This site on yeast putative methyltransferase YMR310C mixes greasy and acidic chemistry. Target residues F219, M220, F279 and F288 offer hydrophobic surface, but E226, D277, D281, E287 and D290 share the site, and a binder has to cover the first group without stranding the charges of the second.

Target sequence: MSSTRKFKKVEKPLSQTRHYSLCIPTTLVSDCRNLSQITHKVYQVAKFASLFNVSEVVILEDNSQVDATKKKISTAKLILALLQYFVTPPYLRNTVFNEKFRPYLTAASKLPRLSTLPFTRYQKQDHGRYREGLTIKMQKPTLARKKIGKVFKQTKYINIGKSKALALQSQLVPINARVTIDTITRKIVSPQEAYGDFTGLDSQYGYYTRIASSFTDLFMKGPLKEGYTQSVYVPLTTRDTSIPELSSLPTAETNPHILLVFSTWDTLARAFKLDQDQFVDCQGPQEFFDAQLPCPVSNSDVADAIPMTLTTLSTVF

Starting nanobody: DVQLVESGGGLVQPGGSLRLSCAASGRTFSNYAVGWFRQAPGKEREFIGAISGSGKSIYYADSVKGRFTISRDNSKNTLYLQMNSLRPEDTAVYYCAAQRFKSLYPSGYDYWGQGTLVTVSS

Modelled complex:
Amino acid sequence: MSSTRKFKKVEKPLSQTRHYSLCIPTTLVSDCRNLSQITHKVYQVAKFASLFNVSEVVILEDNSQVDATKKKISTAKLILALLQYFVTPPYLRNTVFNEKFRPYLTAASKLPRLSTLPFTRYQKQDHGRYREGLTIKMQKPTLARKKIGKVFKQTKYINIGKSKALALQSQLVPINARVTIDTITRKIVSPQEAYGDFTGLDSQYGYYTRIASSFTDLFMKGPLKEGYTQSVYVPLTTRDTSIPELSSLPTAETNPHILLVFSTWDTLARAFKLDQDQFVDCQGPQEFFDAQLPCPVSNSDVADAIPMTLTTLSTVF
Amino acid sequence: DVQLVESGGGLVQPGGSLRLSCAASGRTFSNYAVGWFRQAPGKEREFIGAISGSGKSIYYADSVKGRFTISRDNSKNTLYLQMNSLRPEDTAVYYCAAQRFKSLYPSGYDYWGQGTLVTVSS
């Protein structure tokens, strides 16, 4: 739902740590009866993804459930917009999100800001050296009338939520892109340079978000060119599978990227069935997982399972 | 450890066919999912497809689906890539790679061959 341009894919995370991607199904909100309940559920996902410095949140579409809310946008697109909203600085929200989506974001505007995000801590205590910004069209002075019919696709101007846009020192960048800025040097910097605790996959602070419409989209079309180091199934209900129990994680020094798939087996099976023509002689979804975890609580809600799982991985493994 | 050696590269006309082989030595080949990658000059490495350790699960990237066939012969410790209906954009150095696990997906490749060049030009 955000129309912001991706600046470029990151080849590898900059920090030497274990990087997690969370896969959540659209059925996460299947028992929600209104927008407020959906928004709260997604807020809990965003909260814990931010707290644990999760690199990516992937939304797996499962269209098997009836949408009781009768909204005009798909459930996957609503979840995506809400996840992006919660990691968008408040001063950029009206610019980043299309006006048509504002009714879907009303409940989100009333929820507490995520205090772990640097631009929440930042606005009062660090004197504003580093800011998140949005690149905007260059204002044409009198000299611009020499260019007939051309629109600049690049800019030096960044909306940082102040009355006047910041001009970059010596860079031209694509318009409509989220960036992290050093306001003293007037240069774009990596979020890790600015904030230190960044594990995301984008040129902006926050987890990367995407929709996976199929099993292939989940595993093969993510932002990392070489894919995930390890894929772990996190069941929400007890099912007999042939996936071995998780016994170890790759060490942090190898910069592993671990996909955690929070789902019922039925959701995975439906997604796999959509793609089965791309796989020859594949026995089923189990072949895409290196390990599984025990179901944290029988019939777990995804929003509760996320912090339980991430805590276990950080303290036990 | 496993060592991987690709062979079968060469010059071929558009529309032609070529078969690449990847010979593995060292540890038991059937313990590894293996895959093919390619890298065109000045471009980033592209995942082509992979086959599970048992040979029962095979994935192809959209760019080659229907034209390329991956197979393995675990008794000979060999991975094959049959390339048909070749196009100039298929010109690249082709690599085979093996994962530590039997799982079929495009990450966690720990062992790489040196590559074999395929040139498709008229």

Numbering runs sequentially along each chain, not by an antibody scheme. All structures and outcomes here are computed predictions, plausible but untested by experiment.

## Trial 1

With R27F+Y105K, in CDR1 and CDR3, predicted binding stays as poor as at the start. Neither design settles into a credible pose, so there are no contacts to interpret. The starting nanobody remains the reference, the best design so far, on which each trial builds.

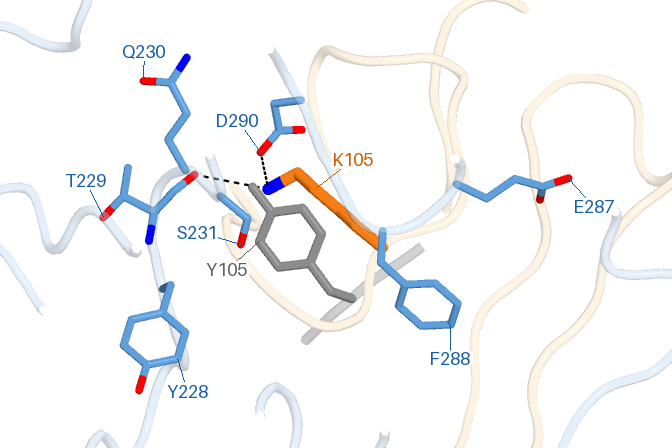
Binder edit Y105K near target Y228, Q230 and D290, with the old side chain gray, the new one orange and target residues blue. Here and below, any dashes link polar atoms that lie close in one sampled model; a bond that most other predictions lack is treated as absent in the text.

## Trial 2

D62V+L104I+Y105K, one framework edit and two in CDR3, leaves computed binding just as poor. The nanobody still cannot be placed reliably, and the reference stands.

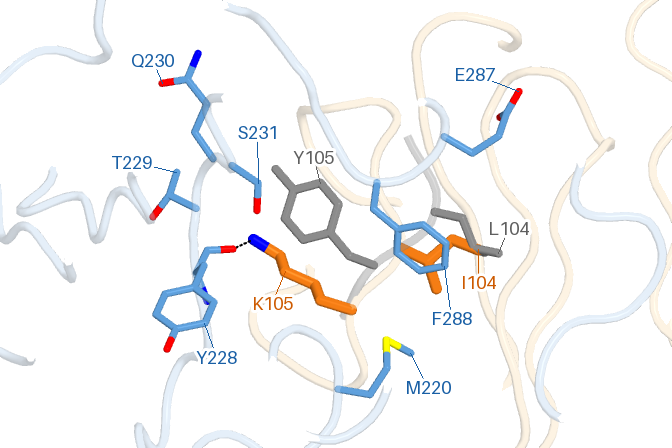
Binder edits Y105K and L104I near target M220, Y228, E287 and F288.

## Trial 3

D62V+R100K+F101R+K102G+S107M brings a large predicted gain and becomes the reference. A defined pose appears. Framework V62 rests against target Q278, while in CDR3, R101 forms a salt bridge with target D290 and M107 lies along the target loop at E226 and G227. Binder K100 and G102 make no lasting contact, though glycine may let CDR3 bend differently. The credit belongs to the group.

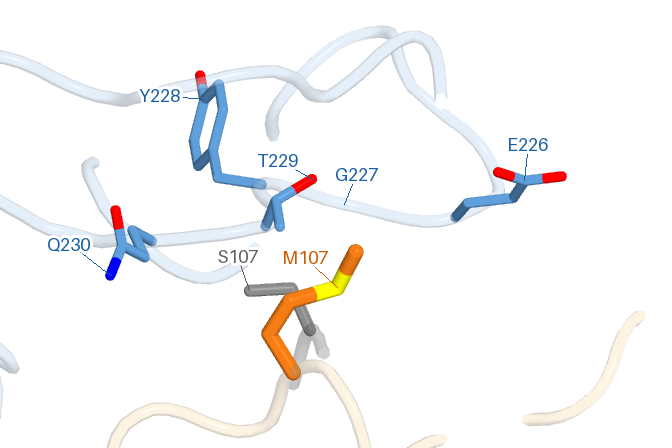
Binder edit S107M beside target E226, G227 and Y228.

## Trial 4

V62D restores the original framework residue, and predicted affinity falls. The valine's contact with target Q278 goes, along with any reliable pose. Aspartate is plausibly unwelcome so near target D277. Binder V62 therefore matters in this background and stays, although it was not enough in trial 2.

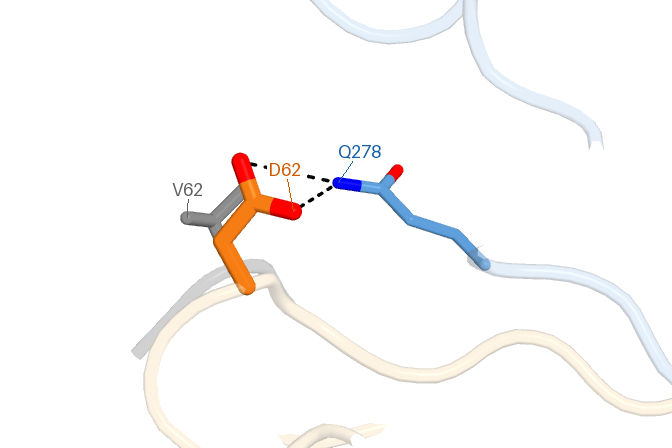
Binder edit V62D beside target Q278.

## Trial 5

With V64E+Y105K, computed binding goes up sharply, and both edits carry forward. Binder Y105 lay against target F219 and Y228, hydrogen bonding to the latter's backbone. Lysine keeps F219, reaches target Q230 and forms a salt bridge with target D290. Binder P106 and M107 also gain contact with F219, as M107 leaves target E226.

Framework E64, like the valine before it, has no steady partner, so the new charge pair is the likelier cause, though it is not isolated. Y105K rescued nothing in trials 1 and 2, suggesting that it needs the remodelled CDR3.

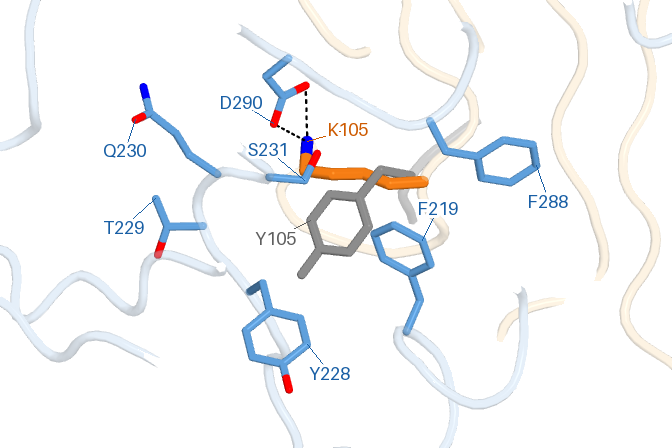
Binder edit Y105K among target F219, Y228, Q230 and D290.

## Trial 6

K56R+Q99E+R101Y+M107Q gives a predicted loss and is dropped. Binder E99 puts a negative charge near target D290 just as Y101 removes a positive one, probably a poor exchange. Binder Q107 hydrogen bonds to the backbone of target G227 but gives up methionine's contacts with F219 and Y228. In CDR2, residue 56 only grazes the target either way.

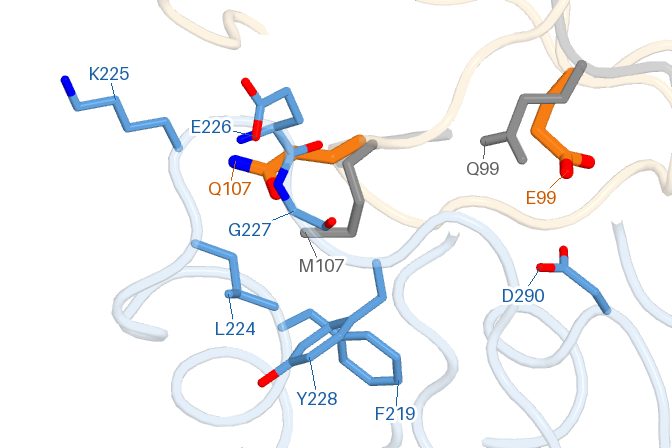
Binder edits M107Q and Q99E with target F219, E226, G227 and D290.

## Trial 7

Predicted affinity falls steeply with R27F+L104F+M107S, so the reference holds. Binder F104 keeps the backbone hydrogen bond to target E287 and adds contacts with F279 and C282, but binder S57 loses its own bond to E287. The ring may crowd this corner. Binder S107 retains only target G227, and residue 27 stays out of the interface.

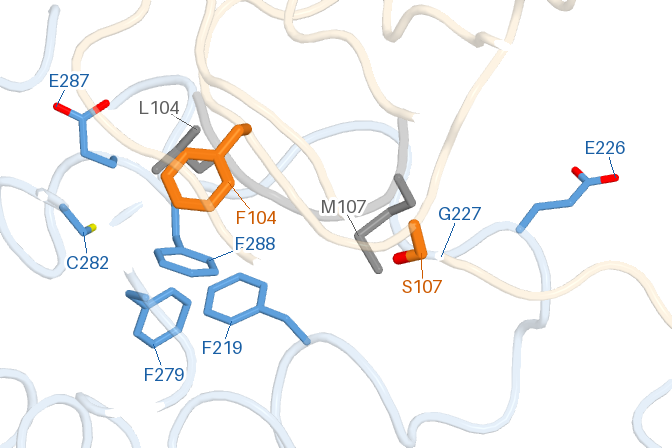
Binder edits L104F and M107S with target G227, F279, C282 and E287.

## Trial 8

R27F+Y59W+M107S leaves predicted affinity about level and is not kept. In CDR2, W59 preserves tyrosine's contacts with target T216, Q278, F279 and F288, adding M220 and a hydrogen bond to Q278. Binder Y60 and V62 lose contacts with Q278, perhaps cancelling the benefit.

The other two edits also appeared in trial 7, which points to L104F as the likely problem there, although binder S107 now gains a bond to the backbone of target Y228.

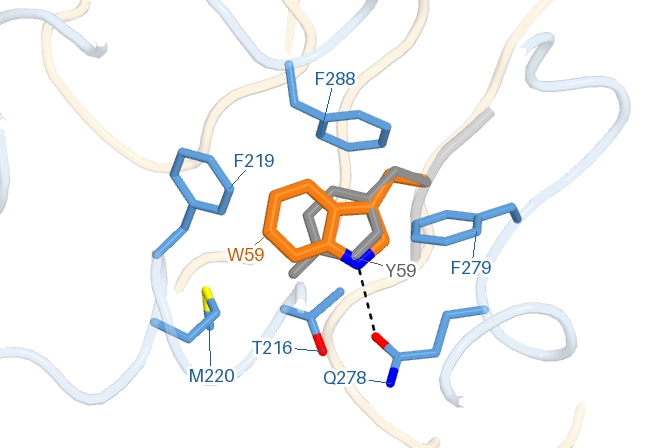
Binder edit Y59W against target T216, M220, Q278, F279 and F288.

## Trial 9

Y59V+Q99K+R101T+K105H produces a large predicted loss and is discarded. Binder V59 no longer reaches target T216 or Q278. Binder T101 and H105 both hydrogen bond to target D290, but the salt bridge is gone, and K99 only brushes that carboxylate. Losing the aromatic ring, the charge pair or both could explain the drop.

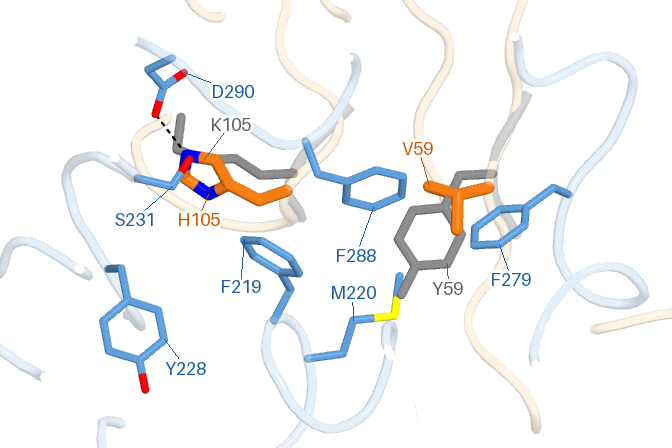
Binder edits K105H and Y59V with target M220, S231, F288 and D290.

## Trial 10

With R27F+K56R+Y59F+L104I+M107T, predicted affinity rises slightly, making this the reference. Binder F59 keeps tyrosine's partners and adds target M220, I104 preserves leucine's contacts, and R56 meets target Q283. Binder T107 and G108 both hydrogen bond to the backbone of target Y228, which may offset binder residues 105 and 107 leaving target F219. Binder F27 has no steady contact. No single edit can claim this small gain.

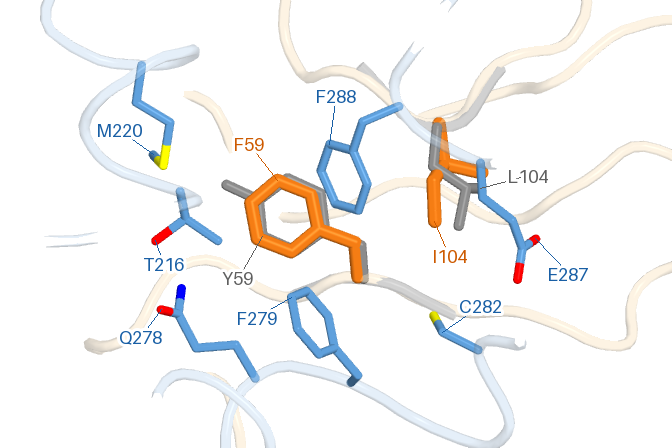
Binder edits Y59F and L104I with target M220, F279, E287 and F288.

## Trial 11

Computed binding hardly moves with A50S+S54R+R56G, all in CDR2, and the reference stays. Binder positions 50 and 54 engage nothing consistently, before or after. Glycine gives up arginine's contact with target Q283 and only skims V280 and D281, so that contact looks dispensable.

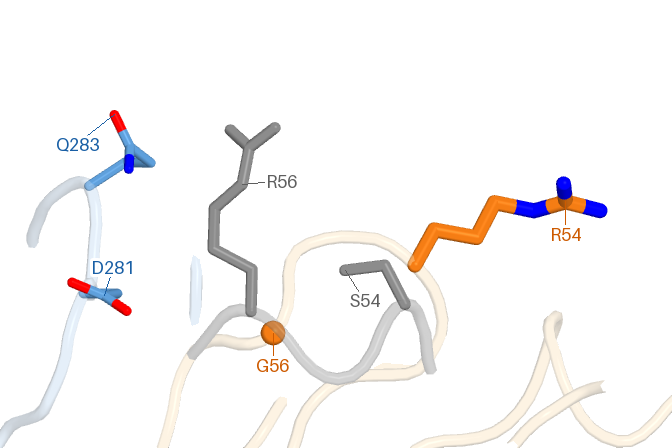
Binder edits R56G and S54R with target D281 and Q283.

## Trial 12

R56K+K65R+S103T yields no clear predicted change and is set aside. Binder T103 keeps serine's hydrogen bond to target D290 and spreads onto E287 and F289, while binder R65 adds a bond to the backbone of target D277. Against that, binder K56 leaves target Q283, and S57 loses its bond to target D281. These shifts may simply balance.

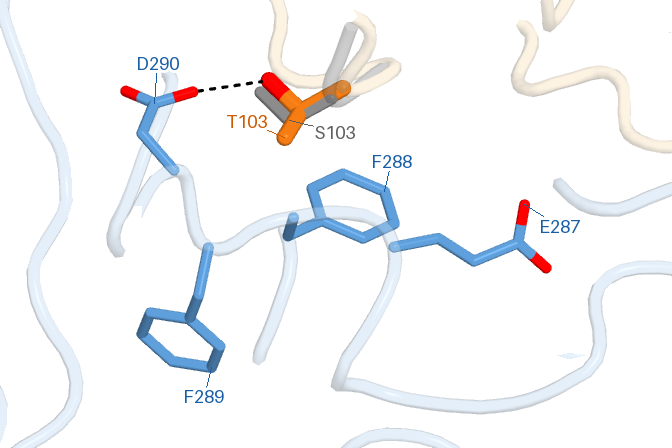
Binder edit S103T beside target E287, F288, F289 and D290.

## Trial 13

Under A50S+R56G, predicted affinity is essentially unchanged, as is the reference. Binder S50 again finds no partner, and G56 again gives up target Q283. Binder V62 also loses its contact with target Q278 at no evident cost, hinting that trial 4 reflects the arrival of aspartate more than the departure of valine.

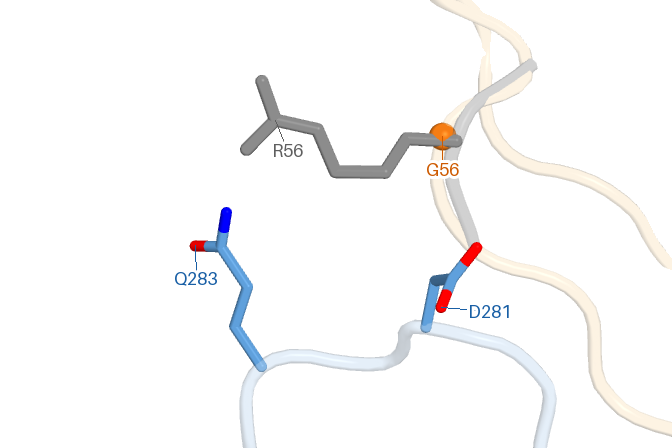
Binder edit R56G near target D281 and Q283.

## Trial 14

R56V+I104Y sends computed binding far down and is rejected. Binder I104 sat against target E287 and F288, with a backbone hydrogen bond to E287; the variant has no dependable pose to inspect. Since position 56 tolerates lysine and glycine, suspicion falls on the tyrosine, echoing phenylalanine in trial 7, though V56 is not cleared.

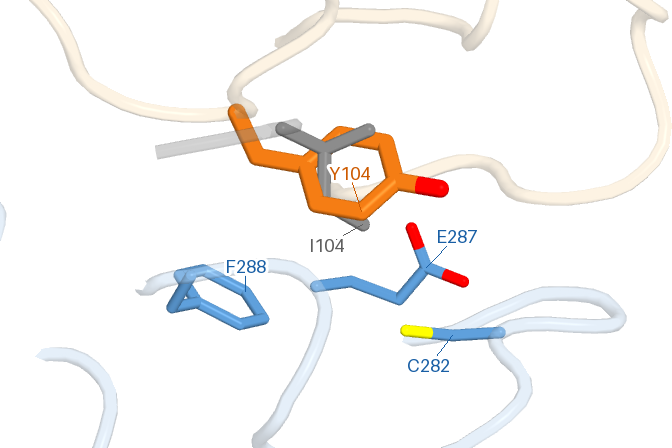
Binder edit I104Y near target C282, E287 and F288.

## What this target wants

The best design comes from trial 10, with a confidently modelled interface and a large predicted gain over the start. It carries R27F+K56R+Y59F+D62V+V64E+R100K+F101R+K102G+L104I+Y105K+S107T.

Final sequence: DVQLVESGGGLVQPGGSLRLSCAASGFTFSNYAVGWFRQAPGKEREFIGAISGSGRSIFYAVSEKGRFTISRDNSKNTLYLQMNSLRPEDTAVYYCAAQKRGSIKPTGYDYWGQGTLVTVSS

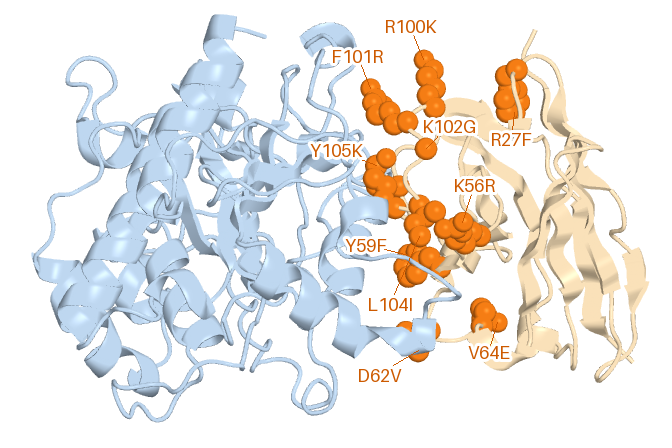
The final complex, with the target pale blue, the binder pale orange and side chains that differ from the start as orange spheres.

The predictions favor positive charge around target D290, supplied by binder K105 and R101, with a small hydroxyl side chain at 103. They favor an aromatic residue at binder 59, over target F279 and F288, but leucine or isoleucine at 104. Binder 107 accommodates methionine against target F219 or threonine bonded to the backbone of Y228. Backbone pairing of binder I58, Y60, I104 and G108 with the target completes the interface, while position 56 is permissive.

They disfavor aspartate at binder 62, where valine serves. Less certainly, because these edits came in groups, they also disfavor an acid at 99, an aromatic ring at 104, a small side chain at 59, and neutral replacements for the basic residues facing target D290.